A binder for this site on RNA polymerase subunit sigma-70 had to cover a helical patch of methionine, leucine and isoleucine while accommodating the acidic and basic side chains around it. A nearby loop presented a histidine and a phenylalanine as well. All structures and outcomes described here were computed, and reflect how a predictive model saw the interface rather than any measurement.

Target sequence: MTVKEFLNQAYLLDQRIKSDTLECEELRLMAETISSPGFEEHFNASRNTDAPYVRTLEKLMELEEKIMTEMSLLLEVKQQIREVISQVDKNEYQMVLKYRYIHNYSWPRIADMLNVDATTVQRWHNKAIGRMVLPKNCINLKIAMVCN

Starting binder sequence: SRLQAALRARAEEIFAEAVSSLDLDTPEEAEYLAALERAYRNALRVLDDPDPSPRTLVAGVMYFARVLGRGPREARRLSSEFRRFIYESLVNA

Structure prediction before any mutation:
């Protein structure tokens, strides 16, 4: 796993959590619709209509457990990223890495925040990457998300 | 931690608002309130821990949000708000 791949894991996980959270909100709205007074009468009166409601609740529970795992991993990955960034001995390099990989700011936004041009941000980023050494036991989301 | 302080403050607001929305007219509402209070106390215990594991921290606040969502319509709305706040707080940590 490359240094850039390691650093990008927080962003990839953030995007996955965002997507899963939106899906979870949609499933909750479905469950509320199913539990409306009209549906509630139908639900209680017929065991054959239980399947759509039960499946929705099962999917909701599965997705919530997935989101909890993803959020836990996000905190752990960010802790490892912060630790690796702390090994870089120039403040400008550390700030570029933190803004990019901890806070997910765009390159133009980072340039604005640091009051430098975009070329300088890219130069500092490239030098910062070159000074990093991954820990031996760094998290790999491809393994952590597949192996339970 | 700053993350734990933010989550604690929001959980306190959410809990107070949820409790104030209950009429407590039925045994079901009383059971819900009891379960909600237990989930809230558990979340506070985790949020007040000086060094919780990431899994324990997330599980505590998400469990509180889940129990909150078992309630009436206003409590379910508050659950959605708190879940979004959890996500946003973790992203910005």
């Amino acid at each position: 796993m490359t240094v850039k791949e390691f650093l990008n894991q927080a962003y990839l996980l953030d995007q996955r959590i965002k997507s899963d959270t939106l899906e979870c909100e949609e499933l909750r709205l479905m469950a509320e619709t199913i539990s409306s007074p009209g549906f509630e009468e139908h639900f209680n009166a017929s065991r054959n209509t239980d399947a759509p409601y039960v499946r929705t609740l099962e999917k909701l529970m599965e997705l919530e457990e997935k989101i909890m795992t993803e959020m836990s991993l996000l905190l752990e990955v960010k802790q490892q990223i912060r630790e690796v960034i702390s090994q870089v001995d120039k403040n400008e390099y550390q700030m570029v890495l933190k803004y990019r990989y901890i806070h997910n700011y765009s390159w133009p936004r980072i340039a604005d925040m640091l009051n430098v041009d975009a070329t300088t941000v890219q130069r500092w980023h490239n030098k910062a990457i070159g000074r990093m050494v991954l820990p031996k036991n760094c998290i790999n989301l491809k393994i952590a998300m597949v192996c339970n | 931690s700053r993350l734990q302080a933010a989550l604690r403050a929001r959980a306190e607001e959410i809990f107070a608002e949820a409790v104030s929305s209950l009429d407590l007219d039925t045994p079901e509402e009383a059971e819900y309130l009891a379960a909600l209070e237990r989930a809230y106390r558990n979340a506070l215990r985790v949020l007040d821990d000086p060094d919780p594991s990431p899994r324990t921290l997330v599980a505590g606040v998400m469990y509180f949000a889940r129990v909150l969502g078992r309630g009436p319509r206003e409590a379910r709305r508050l659950s959605s708000e708190f879940r979004r706040f959890i996500y946003e707080s973790l992203v910005n940590a």

The binder faced the site mainly with helices 3 and 4. Each mutant was made from, and compared with, the best design up to that point, called the parent sequence. Mutations always refer to the binder.

The mutant L3K/M62R/R83D altered three helices. L3 in helix 1 had grazed target L75, and M62 in helix 3 had rested on target M68. R83 in helix 4 had formed a salt bridge with target E64 while lying against the like-charged target R28. Predicted affinity fell sharply, and no reliable binding mode emerged. A charge placed against methionine and an acid placed near target E64 were both plausible causes, but their effects could not be separated.

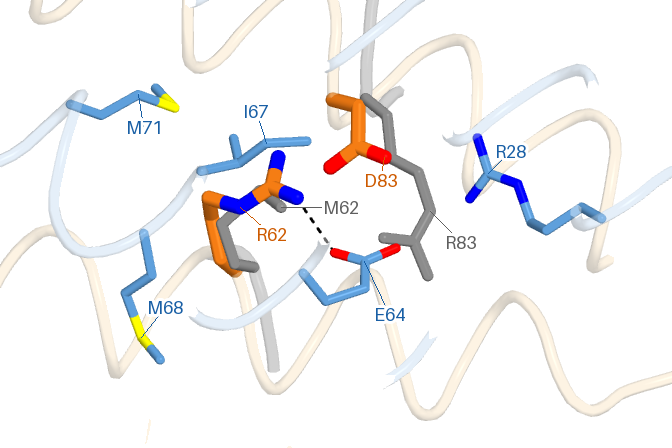
M62R and R83D near target R28, E64 and M68, with old side chains in gray, new ones in orange and target residues in blue. Throughout, dashed lines are the polar contacts of just the one model drawn; some don't hold up in repeat predictions, and the text doesn't count them.

R83I alone replaced the arginine between target R28 and E64 with a branched hydrocarbon. This mutant was inferior by the score. I83 only brushed target T21, R28 and M71. Binder S79 gained a hydrogen bond to target R28, but binder P54, R55 and Y87 lost their respective contacts with target S72, T69 and M71. In this background, relief of charge repulsion apparently did not offset the losses.

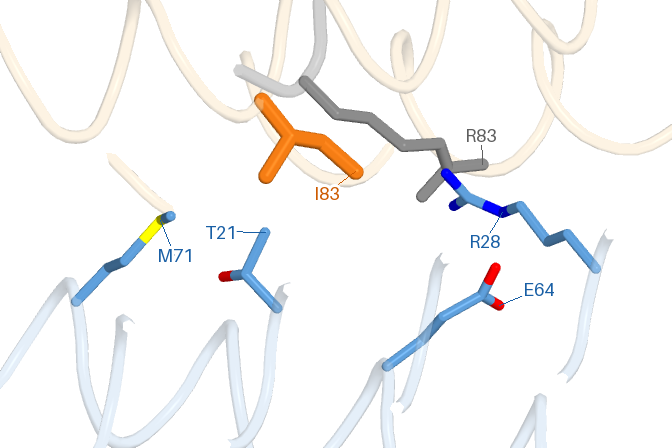
R83I with target T21, R28, E64 and M71.

R66S shortened a helix 3 residue that had formed salt bridges with target E64 and E65. Predicted affinity was essentially unchanged, and the parent sequence was kept. S66 made no persistent contact, and binder M62 came away from target M68. The salt bridges seemed to contribute little on balance, as is common for ion pairs exposed to water.

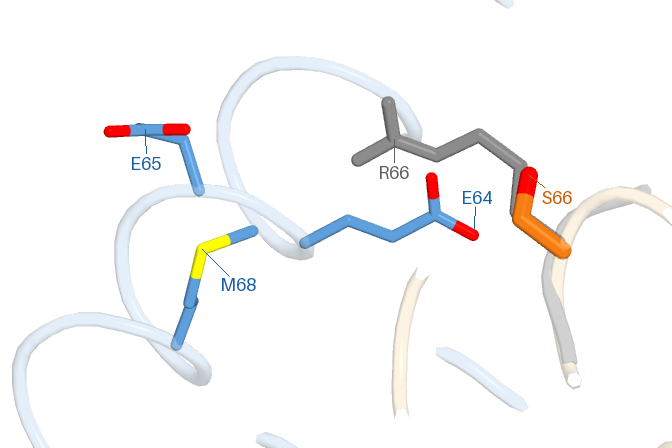
R66S with target E64, E65 and M68.

In P54Q/R76H/I86V, the helix 3 proline had lain against target S72, L75 and E76. In helix 4, R76 had paired with target E32 and I86 had contacted target M71. The combination proved far inferior by the score and could not be placed confidently on the target. Weakening two nonpolar contacts and an ion pair at once may have been responsible.

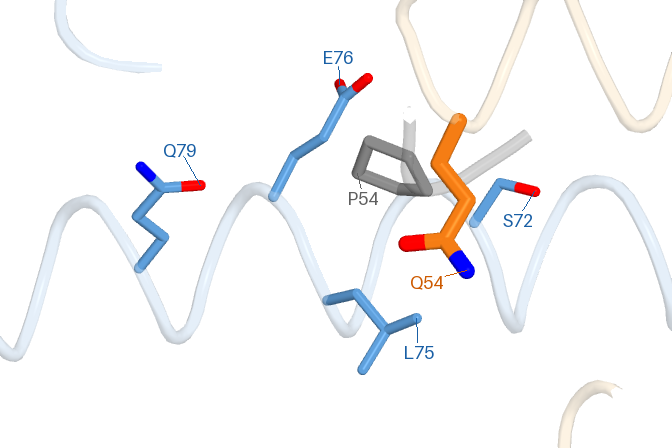
P54Q with target S72, L75, E76 and Q79.

P54H/V58N/A93Q changed the same proline together with V58, which had sat on target M68 and M71 one turn along helix 3. It also changed the terminal A93, whose backbone had hydrogen-bonded to target R82. A large fall in predicted affinity followed. The modelled complex was too uncertain to assign contacts, although a polar asparagine would be expected to suit the methionines poorly.

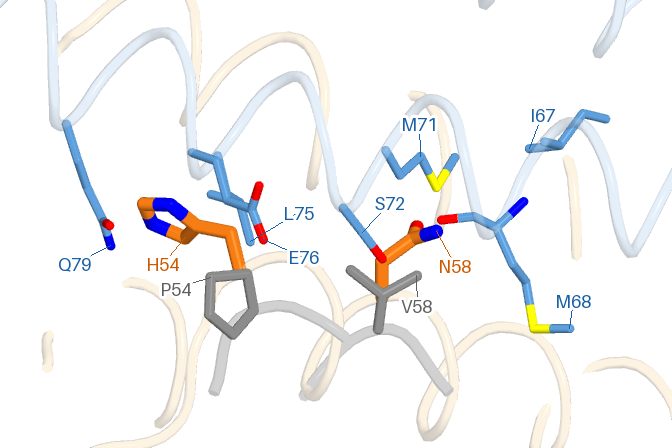
V58N and P54H, laid onto the pose of the parent sequence, with target M68, M71, S72, L75 and E76.

R83G/L90F/A93V removed the arginine beside target R28 and E64 and enlarged the alanine near target R82. It also replaced L90 of helix 4, which had touched target M71 and L75 and made a backbone hydrogen bond to target K78. By the score, the mutant was much inferior, with no well-defined pose. Glycine may have destabilized the helix, or phenylalanine may have crowded the patch.

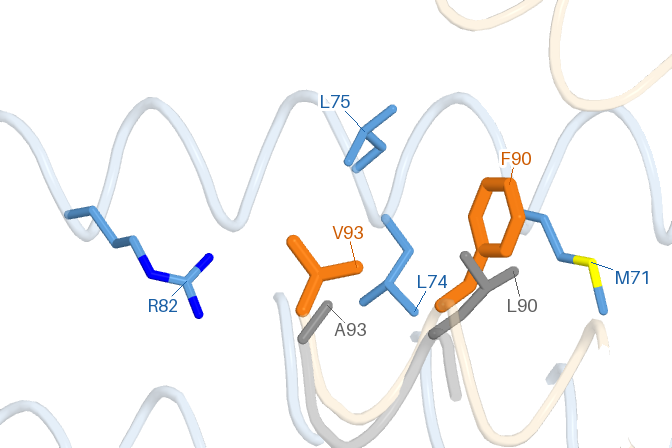
L90F and A93V with target M71, L74, L75 and R82.

A59T/M62A/R66E was confined to helix 3, where A59 had grazed target M68, M62 had rested on it, and R66 had paired with target E64 and E65. Predicted affinity fell steeply, and the binder's position became uncertain. Because serine had been tolerated at position 66, loss of the arginine alone was an unlikely explanation. Repulsion from the new glutamate or disturbed packing around target M68 seemed more probable.

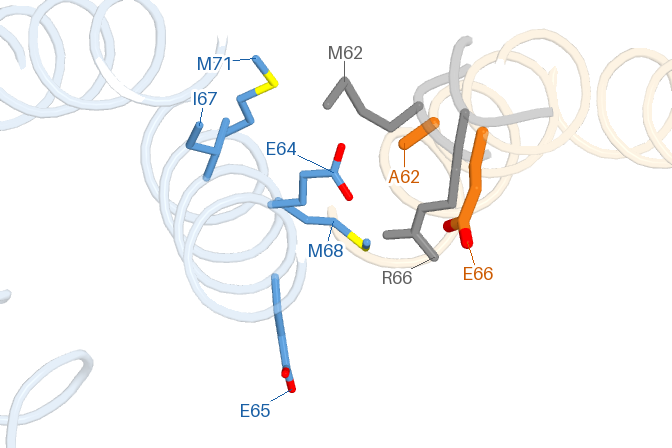
M62A and R66E with target E64, E65, M68 and M71.

Y87A truncated a helix 4 tyrosine that had hydrogen-bonded to target D14 and lain against target I17, K18 and M71. Predicted affinity rose greatly, and this mutant became the parent sequence. A87 only skimmed target I17, T21 and M71, and binder R55 lost its hydrogen bond to target T69. However, binder M62 now reached target M71, and binder V91 reached target K18. Despite its own contacts, the bulky ring may have prevented the surrounding residues from settling onto the target.

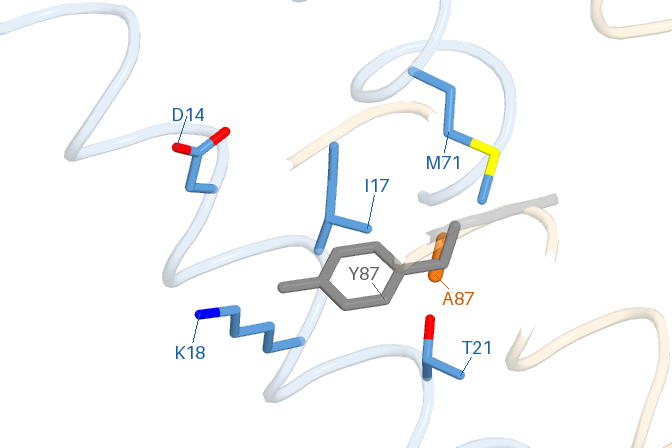
Y87A with target D14, I17, K18, T21 and M71.

R83I was then made in the Y87A background, where the arginine still paired with target E64 and abutted target R28. The mutant was superior by the score and was carried forward. I83 lightly touched target T21, C24, E64 and M71. Binder R66 settled against target E64 and E65, and the binder A93 backbone gained a hydrogen bond to target K78, while contacts from binder P54 to target S72 and binder V91 to target K18 disappeared. The same mutation had thus produced opposite outcomes. Removing the like charge perhaps paid off only once the tyrosine, one turn away, no longer constrained the fit.

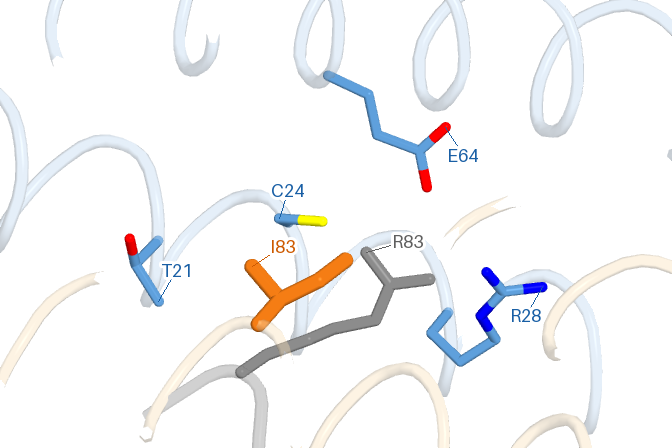
R83I with target T21, C24, R28 and E64.

A93D added an acidic side chain at the binder's terminus, where the backbone had hydrogen-bonded to target K78 and R82. The result was a large fall in predicted affinity. D93 kept the backbone bond to target R82 and added a salt bridge there, but lost the bond to target K78. Farther away, binder E29 and P72 parted from target F43, and binder R66 no longer packed against target E65. These changes suggested a shift of the whole binder that outweighed the new ion pair.

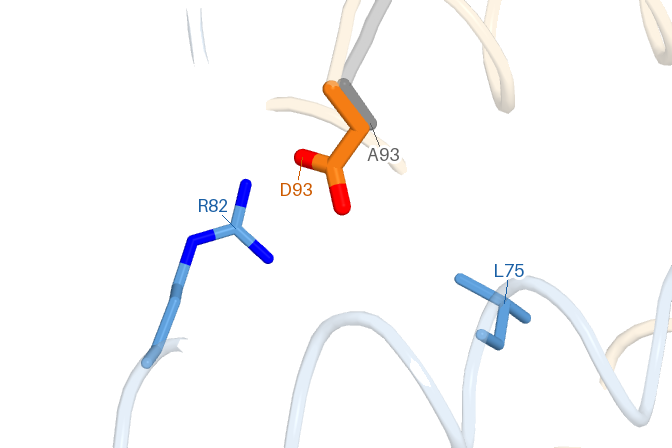
A93D with target L75 and R82.

E29R/V58S/R76E involved three parts of the interface. E29 in helix 2 had lain against target H42 and F43, V58 had covered target M68 and M71, and R76 had paired with target E32. This mutant was far inferior by the score and yielded no dependable complex. An acid facing target E32 and a hydroxyl facing the methionines were likely liabilities, though neither was tested alone.

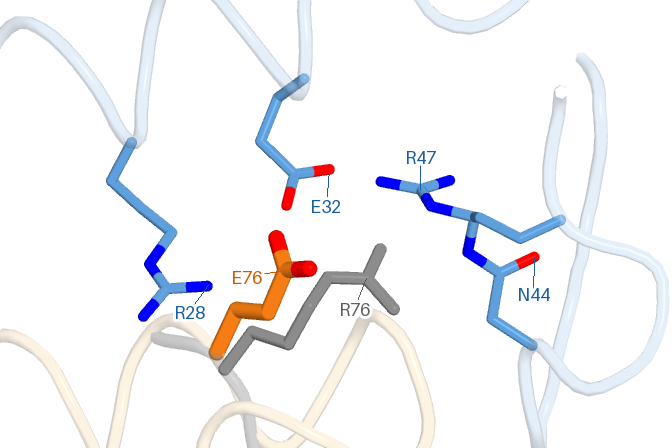
R76E, laid onto the pose of the parent sequence, with target R28, E32, N44 and R47.

S21R lengthened a helix 1 residue that had made no consistent contact with the target. Predicted affinity fell markedly, and the pose could no longer be assigned with confidence. The contacts did not explain this result, although an effect on the binder's own fold was possible.

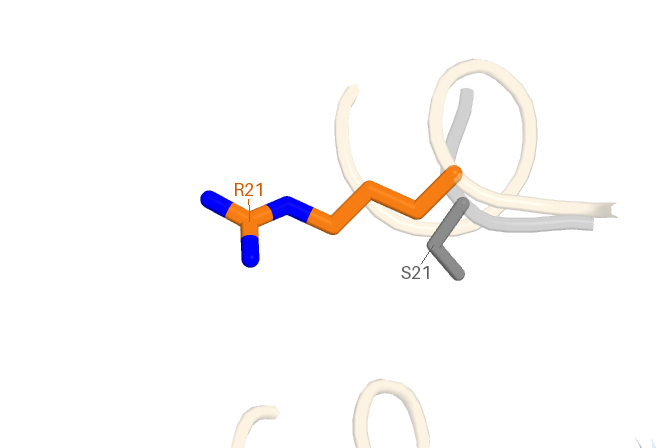
S21R, laid onto the pose of the parent sequence, with no target residue close enough to be drawn.

R66A/L90V/A93D removed the arginine paired with target E64 and E65, shortened the leucine on target M71 and L75, and changed the terminal residue bonded to target K78 and R82. The mutant was comparable by the score and was not adopted. A66 had no lasting contact, V90 touched target M71, L74 and L75, and D93 kept only a backbone bond to target K78. Binder L3 and V91 gained packing with target L75 and I17, respectively, which may have offset the cost seen with A93D alone.

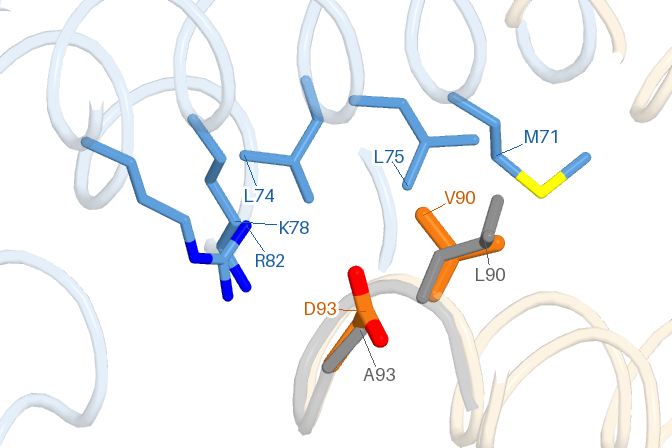
L90V and A93D with target M71, L74, L75, K78 and R82.

In R66H/R73K/V91Q, R66 had paired with target E64 and E65, and R73 of helix 4 with target E32. V91, near the end of that helix, had touched target D14 and bonded through its backbone to target K78. Predicted affinity fell. H66 made a hydrogen bond to target E64, K73 scarcely reached target E32 and E41, and Q91 kept the valine's contacts. Binder L3 gained packing with target L75, but losing salt bridges at both arginine positions may have cost more.

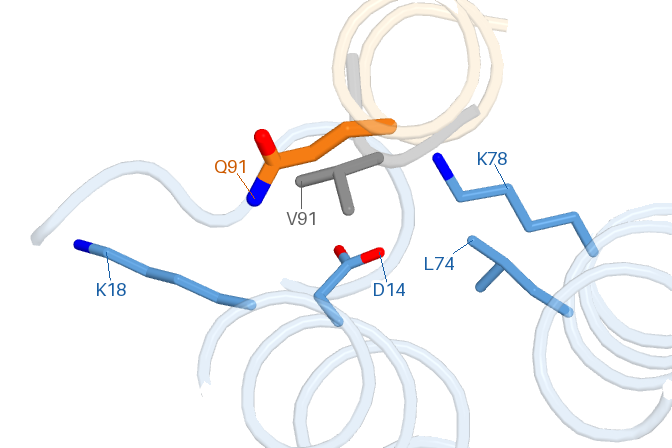
V91Q with target D14, K18, L74 and K78.

E29L/P72W/R76E replaced two residues that had lain against target H42 and F43, namely E29 and the loop residue P72, and reversed the charge opposite target E32. The score placed this mutant far below the parent sequence, and no trustworthy pose was obtained. Crowding at the target loop and repulsion from target E32 were both reasonable explanations.

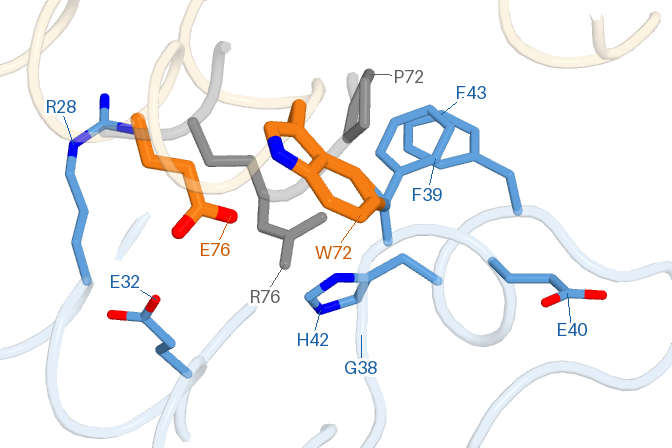
R76E and P72W with target R28, E32, H42 and F43.

Y63G/V91S/A93D removed a helix 3 tyrosine that had no stable target contact, and changed both the valine against target D14 and the alanine bonded to target K78 and R82. Predicted affinity rose, making this the new parent sequence. G63 remained out of contact. S91 hydrogen-bonded to target D14 and kept its backbone bond to target K78, while D93 retained both backbone bonds and added a salt bridge to target R82. A small hydroxyl probably suited target D14 better than valine had, and may have let the terminal acid pair without displacing the binder. No single mutation could be credited.

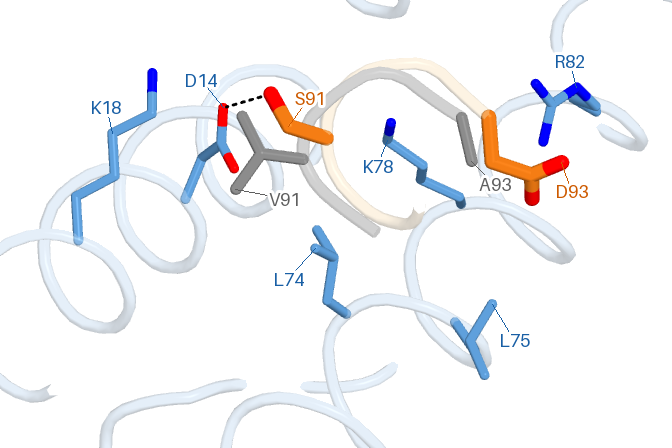
V91S and A93D with target D14, K18, K78 and R82.

Y32W enlarged a helix 2 aromatic residue that had rested against target F43. Predicted affinity stayed about level, so the tyrosine was retained. W32 made the same contact, and binder R66 additionally touched target M68. Either ring appeared adequate for this part of the target loop.

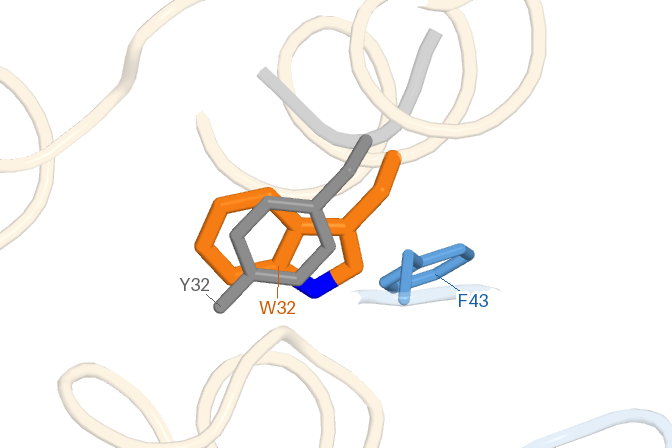
Y32W with target F43.

M62W/R76D/D93E changed the methionine on target M68 and M71, the arginine paired with target E32, and the aspartate held by target K78 and R82. The mutant was inferior by the score. W62 spread across target E64, I67, M68 and M71, but D76 lay near the like-charged target E32, and E93 kept only a backbone bond to target R82. Binder R55 and S79 gained hydrogen bonds to target T69 and R28, respectively, whereas binder R66 lost its packing with target E64 and its salt bridge to target E65. Poorer charge pairing probably outweighed the broader contact.

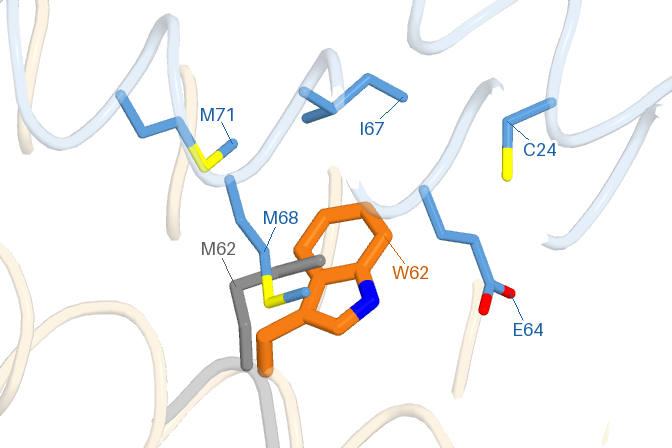
M62W with target C24, E64, I67, M68 and M71.

The best design of the series carried Y63G/R83I/Y87A/V91S/A93D. It was far superior to the starting binder by the score, and its interface was predicted with confidence.

Final binder sequence: SRLQAALRARAEEIFAEAVSSLDLDTPEEAEYLAALERAYRNALRVLDDPDPSPRTLVAGVMGFARVLGRGPREARRLSSEFIRFIAESLSND

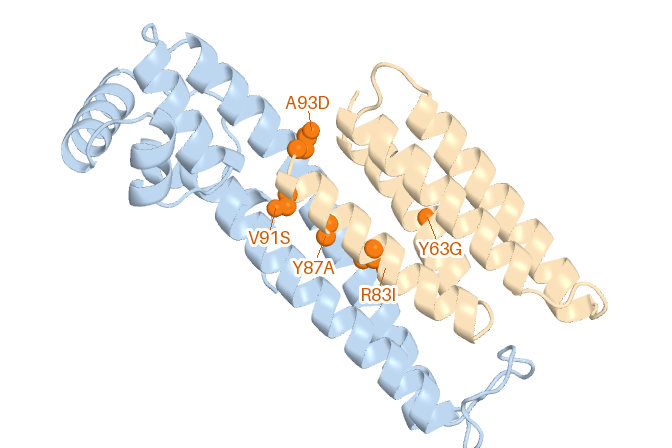
The whole final complex, with the target in pale blue, the binder in pale orange and side chains that differ from the start as orange spheres.

Overall, the predictions favored a nonpolar center in which binder P54, V58, M62, I86 and L90 covered target M68, M71 and L75. Every mutant with a polar or charged replacement at position 54, 58 or 62 was far inferior, although each carried other mutations too. Beside this center, the predictions favored a small residue at binder position 87 and, only with that in place, isoleucine over arginine at 83. Binder E28, E29, Y32 and P72 surrounded target F43, with either tyrosine or tryptophan acceptable at 32.

At the rim, the favored design paired binder R76 with target E32 and binder R84 with target E25, although the latter was never varied. Binder R66 could be exchanged for serine at little predicted cost. Serine at 91 facing target D14 and aspartate at 93 facing target R82 were favored as a set with G63. The predictions argued against that aspartate without accompanying changes, against tyrosine at 87 and arginine at 21, and, on the evidence of combined mutants, against acids at binder positions 66 or 76, opposite the target's glutamates.